User: A leucine at the very end of the chain marks this site on a bacterial DUF493 domain-containing protein. The binder is a nanobody, numbered sequentially.

Target: MDFTKLQNLLDEQVNWPEHYQFKFVVKSEKKMQVLELLDEHHVSEKLSRNGKYTSITSKKLLHSSDEVIQVYEKMSKIEGVISL

Starting binder: QVQLVESGGGLVQAGGSLRLSCAVSGRISSDSAMGWFRQAPGKEREFVATIRWEVDVTLYADSVKGRFTISRDTAKNMVFLQMNSLKIEDTALYYCAVNGGYYGEFIRNTKMYDYWGQGTQVTVSS

Co-folded model of the target and the binder:
């Protein structure tokens, strides 16, 4: 995984600390794997029309671009998680 | 490794419609997003619309929301931009682009896109 472009943009455009929002889509049966990685985030969930997918939106006060990258790195290890 | 070819541009009267196409050669990963950007003379390239390749999730610039529709055909490796109710300010060179990862609001940023087409000109006349 190469997050260099994202980290450069985060360092250019964000004044830390900042409330950072993430969005993920995952098969509903796997949603707990995503939720476990979002400890201390404020989380909301939305089911797809047929219930097969769950959209997870989270927000947390983060202090650096490294914290953003850590979330994406952990999510990339979960098969079938789509970052939005 | 990925090549993009836009088509469908041209001259159209204000209030008219055009449909842009982007043919993609090469592999598009499930993590990818496809985008349309535009550049008017003397201005920087700006975001128009994006669509996720694997799921049908779209984002639009406020200036085109409700008038433009992005879509894709994964079987044909194509992306489309339906442009309705065209305005003179929509005149620009329109680019198709592919990103190798999708990371929130930065999907609107040109720096997140790895592959670009040559562009197709859209000219809207009064």
């Amino acid at each position: 995984m190469d997050f260099t472009k994202l980290q450069n943009l985060l360092d250019e455009q964000v004044n830390w600390p900042e409330h950072y929002q993430f969005k993920f889509v995952v098969k509903s049966e796997k949603k707990m794997q995503v939720l476990e990685l979002l400890d201390e985030h404020h989380v909301s969930e939305k089911l797809s029309r047929n219930g097969k997918y769950t959209s997870i939106t989270s927000k947390k006060l983060l202090h650096s671009s490294d914290e953003v990258i850590q979330v994406y790195e952990k999510m990339s290890k979960i098969e079938g998680v789509i970052s939005l | 490794q990925v090549q993009l070819v836009e088509s469908g541009g041209g001259l159209v009267q204000a209030g008219g419609s055009l449909r842009l196409s982007c043919a993609v050669s090469g592999r598009i990963s499930s993590d990818s997003a496809m985008g349309w950007f535009r550049q008017a003379p003397g201005k920087e390239r700006e975001f128009v619309a994006t669509i996720r390749w694997e799921v049908d999730v779209t984002l639009y610039a406020d200036s085109v929301k409700g008038r433009f529709t992005i879509s894709r055909d994964t079987a044909k490796n194509m992306v489309f931009l339906q442009m309705n109710s065209l305005k003179i300010e929509d005149t620009a060179l329109y680019y198709c682009a592919v990103n190798g990862g999708y990371y929130g609001e930065f999907i609107r940023n040109t720096k997140m896109y790895d592959y670009w087409g040559q562009g197709t000109q859209v000219t809207v006349s009064s």

How do they meet?

Advisor: The binder's CDR2 loop covers target Ile82, Ser83 and that leucine, Leu84, while CDR3 reaches the helix bearing Lys5, Leu6, Leu9, Leu10 and Glu12. Structures and binding effects here are computed, not measured. Each binder mutant is compared with the reference, the best design so far.

User: Binder Tyr102 rests on target Ser83. Would phenylalanine in its place tighten or loosen the predicted grip?

Advisor: Neither, likely. The ring still meets Ser83, so the hydroxyl seems dispensable.

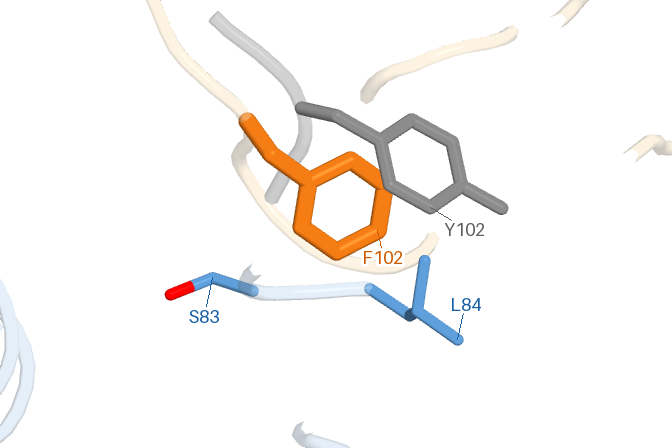
Phenylalanine in place of Tyr102 near Ser83 and Leu84, with the old side chain gray, the new orange and target residues blue. Throughout, dashed lines are the polar contacts of just the one model drawn; the text counts only contacts that most of the models share.

User: Arg52 touches target Ile82 and Leu84 and hydrogen-bonds to Ser83's backbone. Does lysine in its place, with proline in place of Tyr102, improve predicted binding?

Advisor: Yes, and this becomes the reference. Lys52 loses only the Ile82 contact, while Pro102 trades Ser83 for target Met1, Phe3 and Tyr72. That nonpolar patch may suit proline's ring, though neither mutation is tested alone.

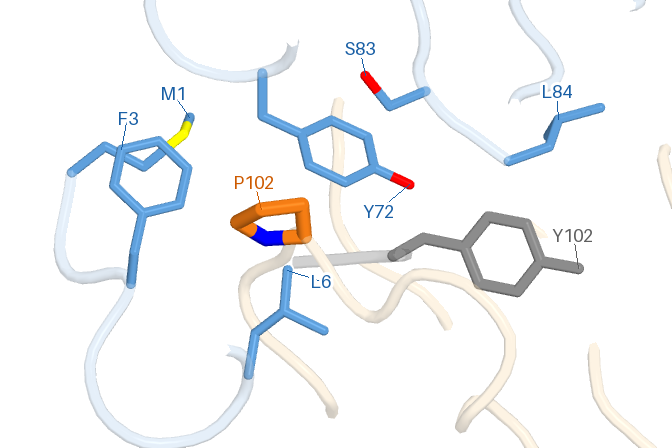
Proline in place of Tyr102, with target Met1, Phe3, Tyr72 and Ser83.

User: Phe106 lies against target Leu6, Leu9, Leu10 and Gln13. What consequence does leucine in its place have?

Advisor: Predicted binding weakens, and no reliable pose emerges. The smaller side chain probably covers those leucines less fully.

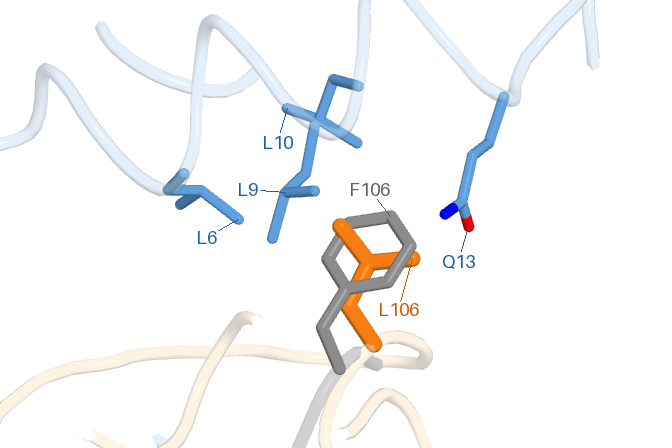
Leucine in place of Phe106, facing target Leu6, Leu9, Leu10 and Gln13.

User: Briefly: aspartate in place of Glu54, which touches target Ile82, and binding?

Advisor: Impairs it, in the prediction. Asp54 finds no lasting contact, perhaps being too short. Binder Lys52 picks up Ile82, but Phe106 loses target Gln13.

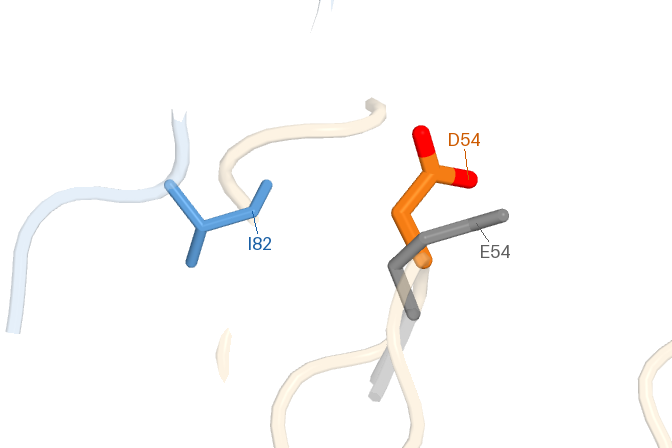
Aspartate in place of Glu54, near target Ile82.

User: Tyr103 now rests on target Leu84. Would phenylalanine in its place, plus glycine in place of Phe106 against the helix, be a step backward?

Advisor: Yes, predicted binding worsens greatly, leaving the pose uncertain. Removing the ring from the leucines is a plausible cause, but the two effects cannot be separated.

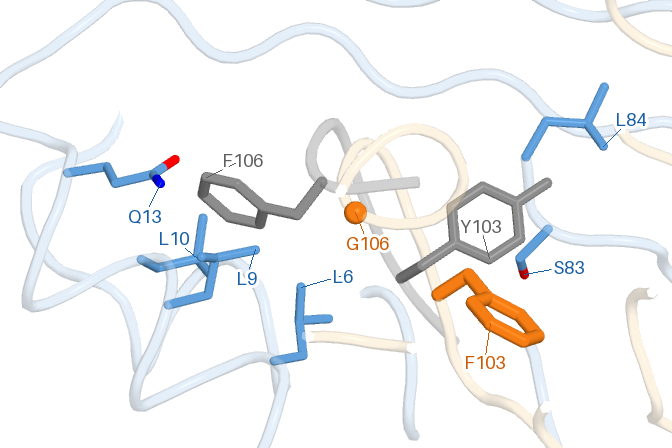
Phenylalanine in place of Tyr103 and glycine in place of Phe106, with target Leu6, Leu9, Leu10 and Leu84.

User: Gly101 grazes target Asp2. Would aspartate in its place, again with phenylalanine in place of Tyr103, tighten or loosen the grip?

Advisor: Loosen it, the prediction says, with no dependable pose. Asp101 might repel Asp2, or position 103 might miss its polar group.

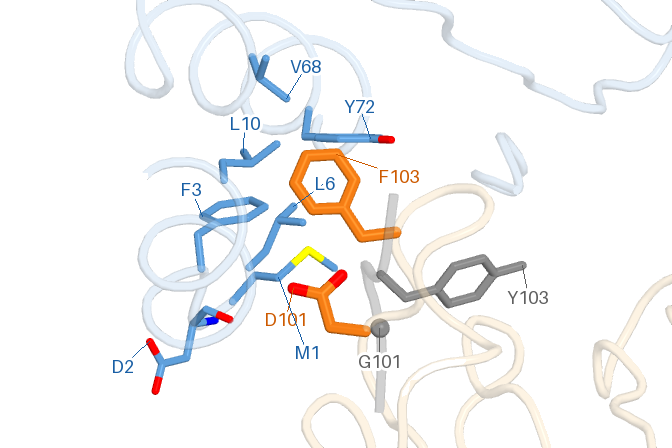
Aspartate in place of Gly101 and phenylalanine in place of Tyr103, overlaid on the earlier pose near target Asp2, Phe3 and Leu6.

User: Gly104 brushes target Leu6, Tyr20, Tyr72 and Leu84. Does tyrosine in its place improve binding?

Advisor: No, predicted binding gets worse. Tyr104 touches Leu84 and forms a backbone hydrogen bond with it, but binder Tyr103 loses Leu84 and Phe106 loses Gln13. The ring may crowd its neighbours.

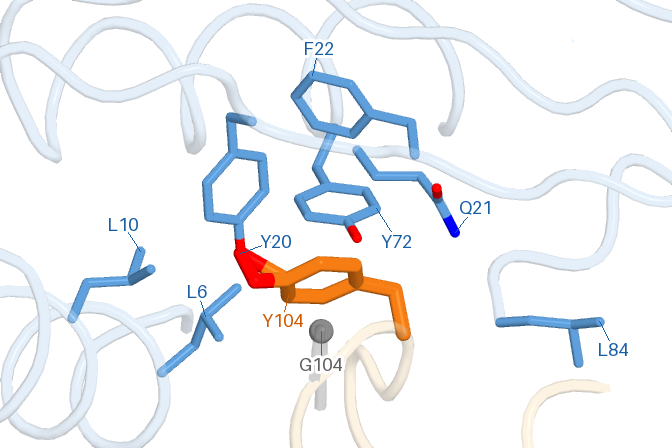
Tyrosine in place of Gly104, among target Leu6, Tyr20, Tyr72 and Leu84.

User: Val55 sits on target Ile82. What follows from serine in its place, with glycine in place of Phe106?

Advisor: Predicted binding becomes much weaker, and the pose is unresolved. Both mutations remove nonpolar surface, so either could contribute.

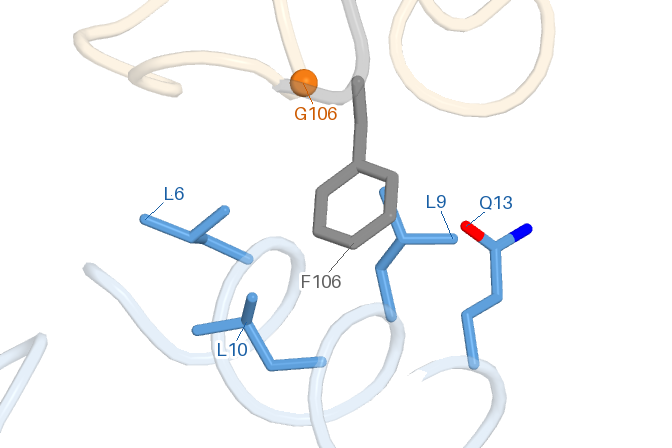
Glycine in place of Phe106, opposite target Leu6, Leu9, Leu10 and Gln13.

User: Briefly: isoleucine in place of Asn109, which touches target Leu9, plus leucine in place of Phe106?

Advisor: That impairs predicted binding and gives no trustworthy pose. Leu106 alone does likewise, so Ile109 offers no evident rescue.

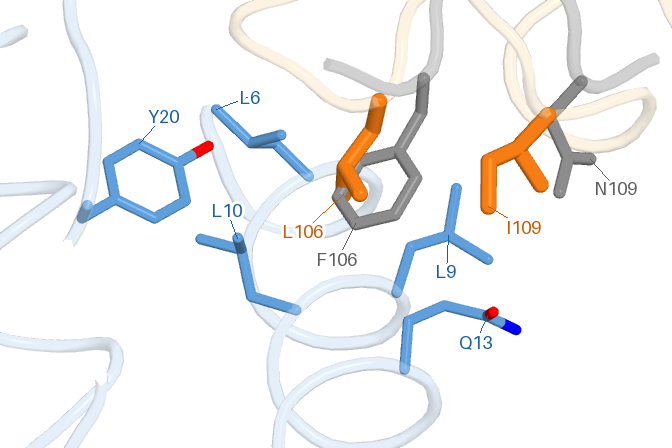
Leucine in place of Phe106 and isoleucine in place of Asn109, near target Leu6, Leu9 and Leu10.

User: Lys111 leans on target Leu9 and forms a salt bridge with Glu12. Would arginine in its place be a step backward?

Advisor: No, a predicted step forward, and the new reference. Arg111 keeps both contacts; its broader charged group may pair better with Glu12.

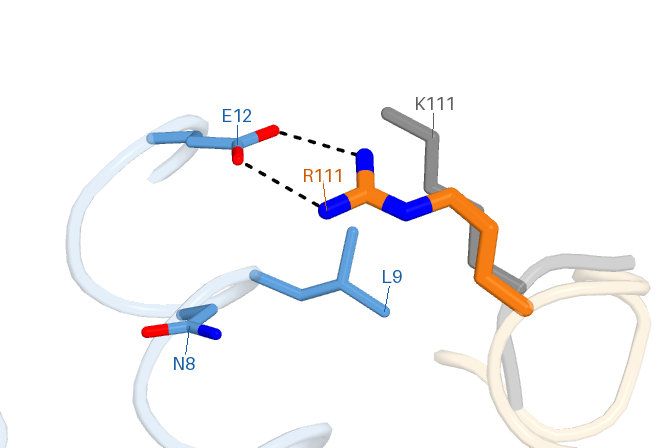
Arginine in place of Lys111, beside target Asn8, Leu9 and Glu12.

User: Would histidine in place of Tyr103, on target Leu84, tighten or loosen the grip?

Advisor: Tighten it greatly, by prediction, so it joins the reference. His103 still touches Leu84, and binder Asp31 in CDR1 gains a hydrogen bond to target Ser83. The smaller polar ring may let the loops settle closer.

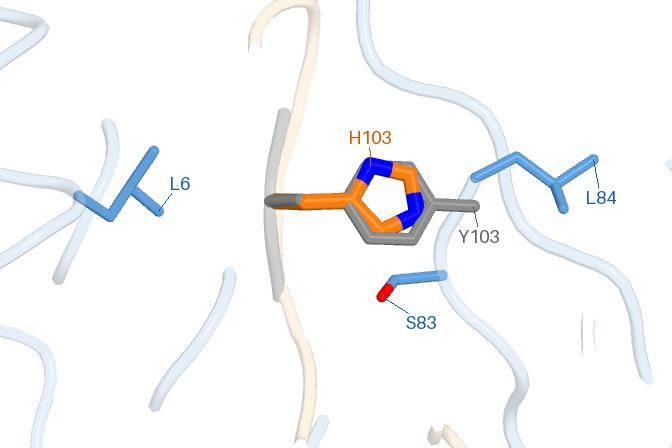
Histidine in place of Tyr103, with target Leu6, Ser83 and Leu84.

User: Val57 also touches target Leu84. Does proline in its place, with tryptophan in place of Phe106 on the helix, improve binding?

Advisor: No, predicted binding is far worse. Pro57 keeps Leu84, and Trp106 keeps the leucines while exchanging Gln13 for target Val14 and Tyr20. However, binder Asp31 loses Ser83 and Glu54 loses Ile82. Either added bulk or a stiffened backbone could be responsible.

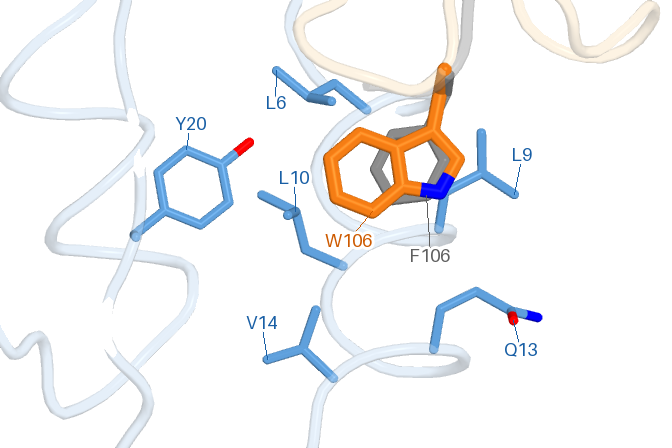
Tryptophan in place of Phe106, among target Leu6, Leu9, Leu10, Val14 and Tyr20.

User: What consequence does leucine in place of Glu54, against target Ile82, have?

Advisor: Essentially none is predicted, so the reference stands. Leu54 only skims Ile82, suggesting the charge here is unnecessary.

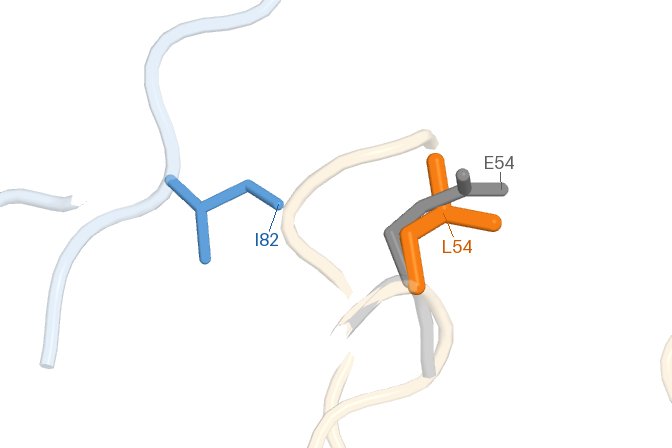
Leucine in place of Glu54, near target Ile82.

User: Briefly: methionine in place of Asn109, on target Leu9, and binding?

Advisor: No clear predicted effect, and it is not kept. Met109 also touches Leu9, so this spot seems to tolerate polar and nonpolar side chains.

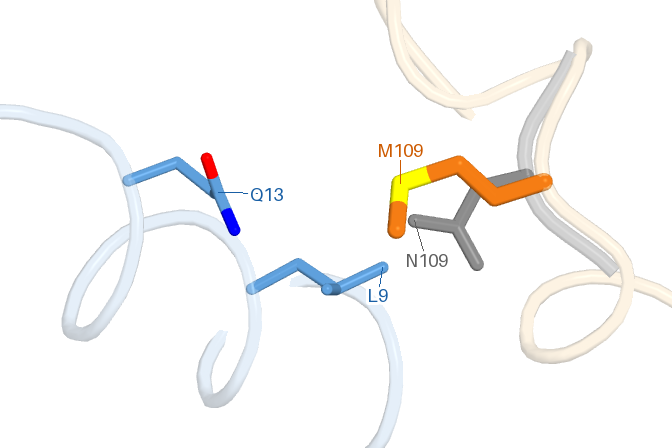
Methionine in place of Asn109, beside target Leu9 and Gln13.

User: Would proline in place of Val57, on target Leu84, and isoleucine in place of Phe106, on the helix, be a step backward?

Advisor: Yes, predicted binding worsens sharply, with no convincing pose. Isoleucine may fit the leucines poorly, but proline could share the blame.

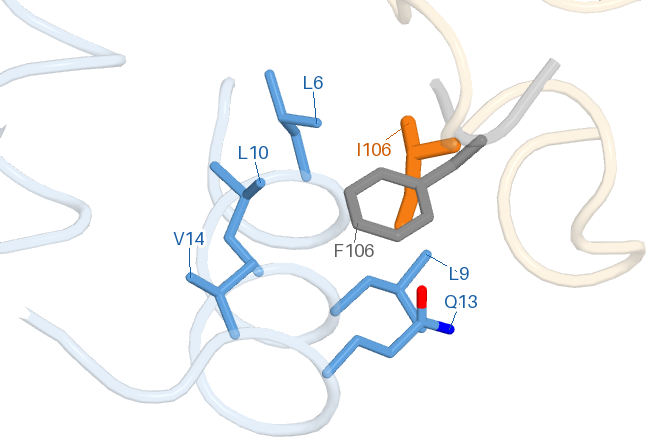
Isoleucine in place of Phe106, facing target Leu6, Leu9, Leu10, Gln13 and Val14.

User: Asp114 forms a salt bridge with target Lys5. Would tyrosine in its place tighten or loosen the grip?

Advisor: Loosen it greatly, as modelled. Tyr114 lies against Lys5 and hydrogen-bonds to target Asp2's backbone, and binder Pro102 gains Ser83. These apparently cannot make up for losing the charge pair and binder Asp31's hold on Ile82 and Ser83.

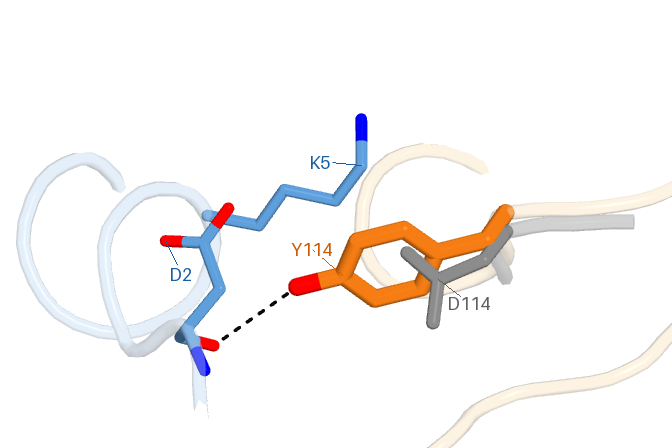
Tyrosine in place of Asp114, near target Asp2 and Lys5.

User: Gly100 has no consistent target contact. Does leucine in its place, with leucine in place of Glu54 on target Ile82, improve predicted binding?

Advisor: Yes, and both enter the reference. Leu54 just skims Ile82 and Leu100 makes no lasting contact, but binder Glu105 gains a hydrogen bond to target Tyr20. Since Leu54 alone is neutral, Leu100 probably contributes, perhaps by shaping CDR3.

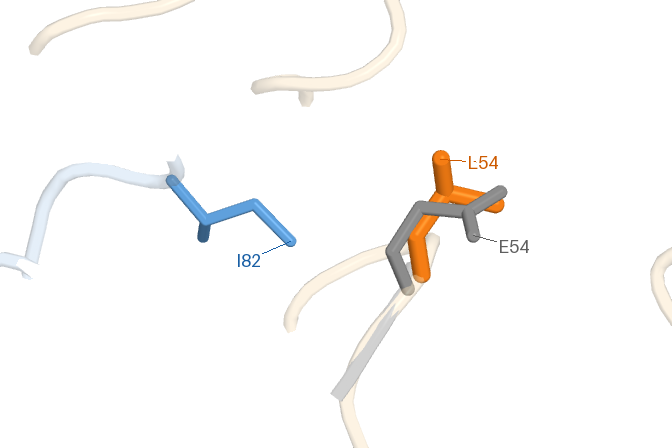
Leucine in place of Glu54, beside target Ile82.

User: What follows from tyrosine in place of both Gly104, which grazes the Leu84 area, and Phe106 on the helix?

Advisor: Predicted binding becomes much weaker. Tyr104 meets target Leu84, and Tyr106 keeps the leucines but swaps Gln13 for Tyr20. The binder shifts toward target Lys23 and Val25, and its Asp31 loses Ile82 and Ser83. Crowding is plausible, since Tyr104 also hurts alone.

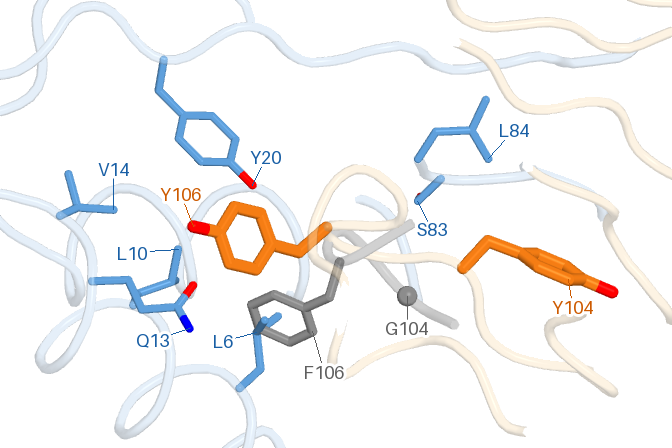
Tyrosine in place of Gly104 and Phe106 near target Leu6, Tyr20 and Leu84, with the old binder overlaid on the new pose.

User: Which design comes out best?

Advisor: The one carrying Lys52, Leu54, Leu100, Pro102, His103 and Arg111. It is predicted to bind far better than the start, with a confidently modelled interface.

Its sequence: QVQLVESGGGLVQAGGSLRLSCAVSGRISSDSAMGWFRQAPGKEREFVATIKWLVDVTLYADSVKGRFTISRDTAKNMVFLQMNSLKIEDTALYYCAVNLGPHGEFIRNTRMYDYWGQGTQVTVSS

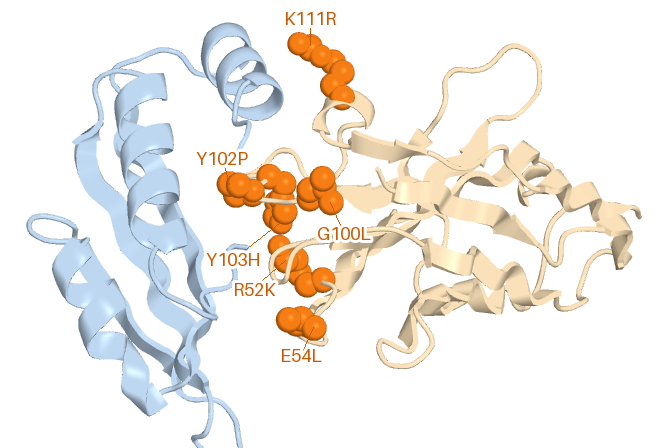
The final complex, with target pale blue, binder pale orange and mutated side chains as orange spheres.

User: What does this target want from a binder?

Advisor: Along the target helix, the predictions favor phenylalanine at binder position 106 over the leucines, supported by Met112, with Arg111 paired to target Glu12 and Asp114 to target Lys5.

At the target's tail, they favor a compact polar ring, His103, on Leu84. The best design also has Asp31 and Lys52 hydrogen-bonding to Ser83, valines 55 and 57 on Ile82 and Leu84, and Pro102 on target Phe3 and Tyr72, though their individual contributions are untested.

They argue against tyrosine at binder positions 104 or 114 and aspartate at 54. Every mutant replacing Phe106 is predicted to bind worse, although only leucine is tested there alone.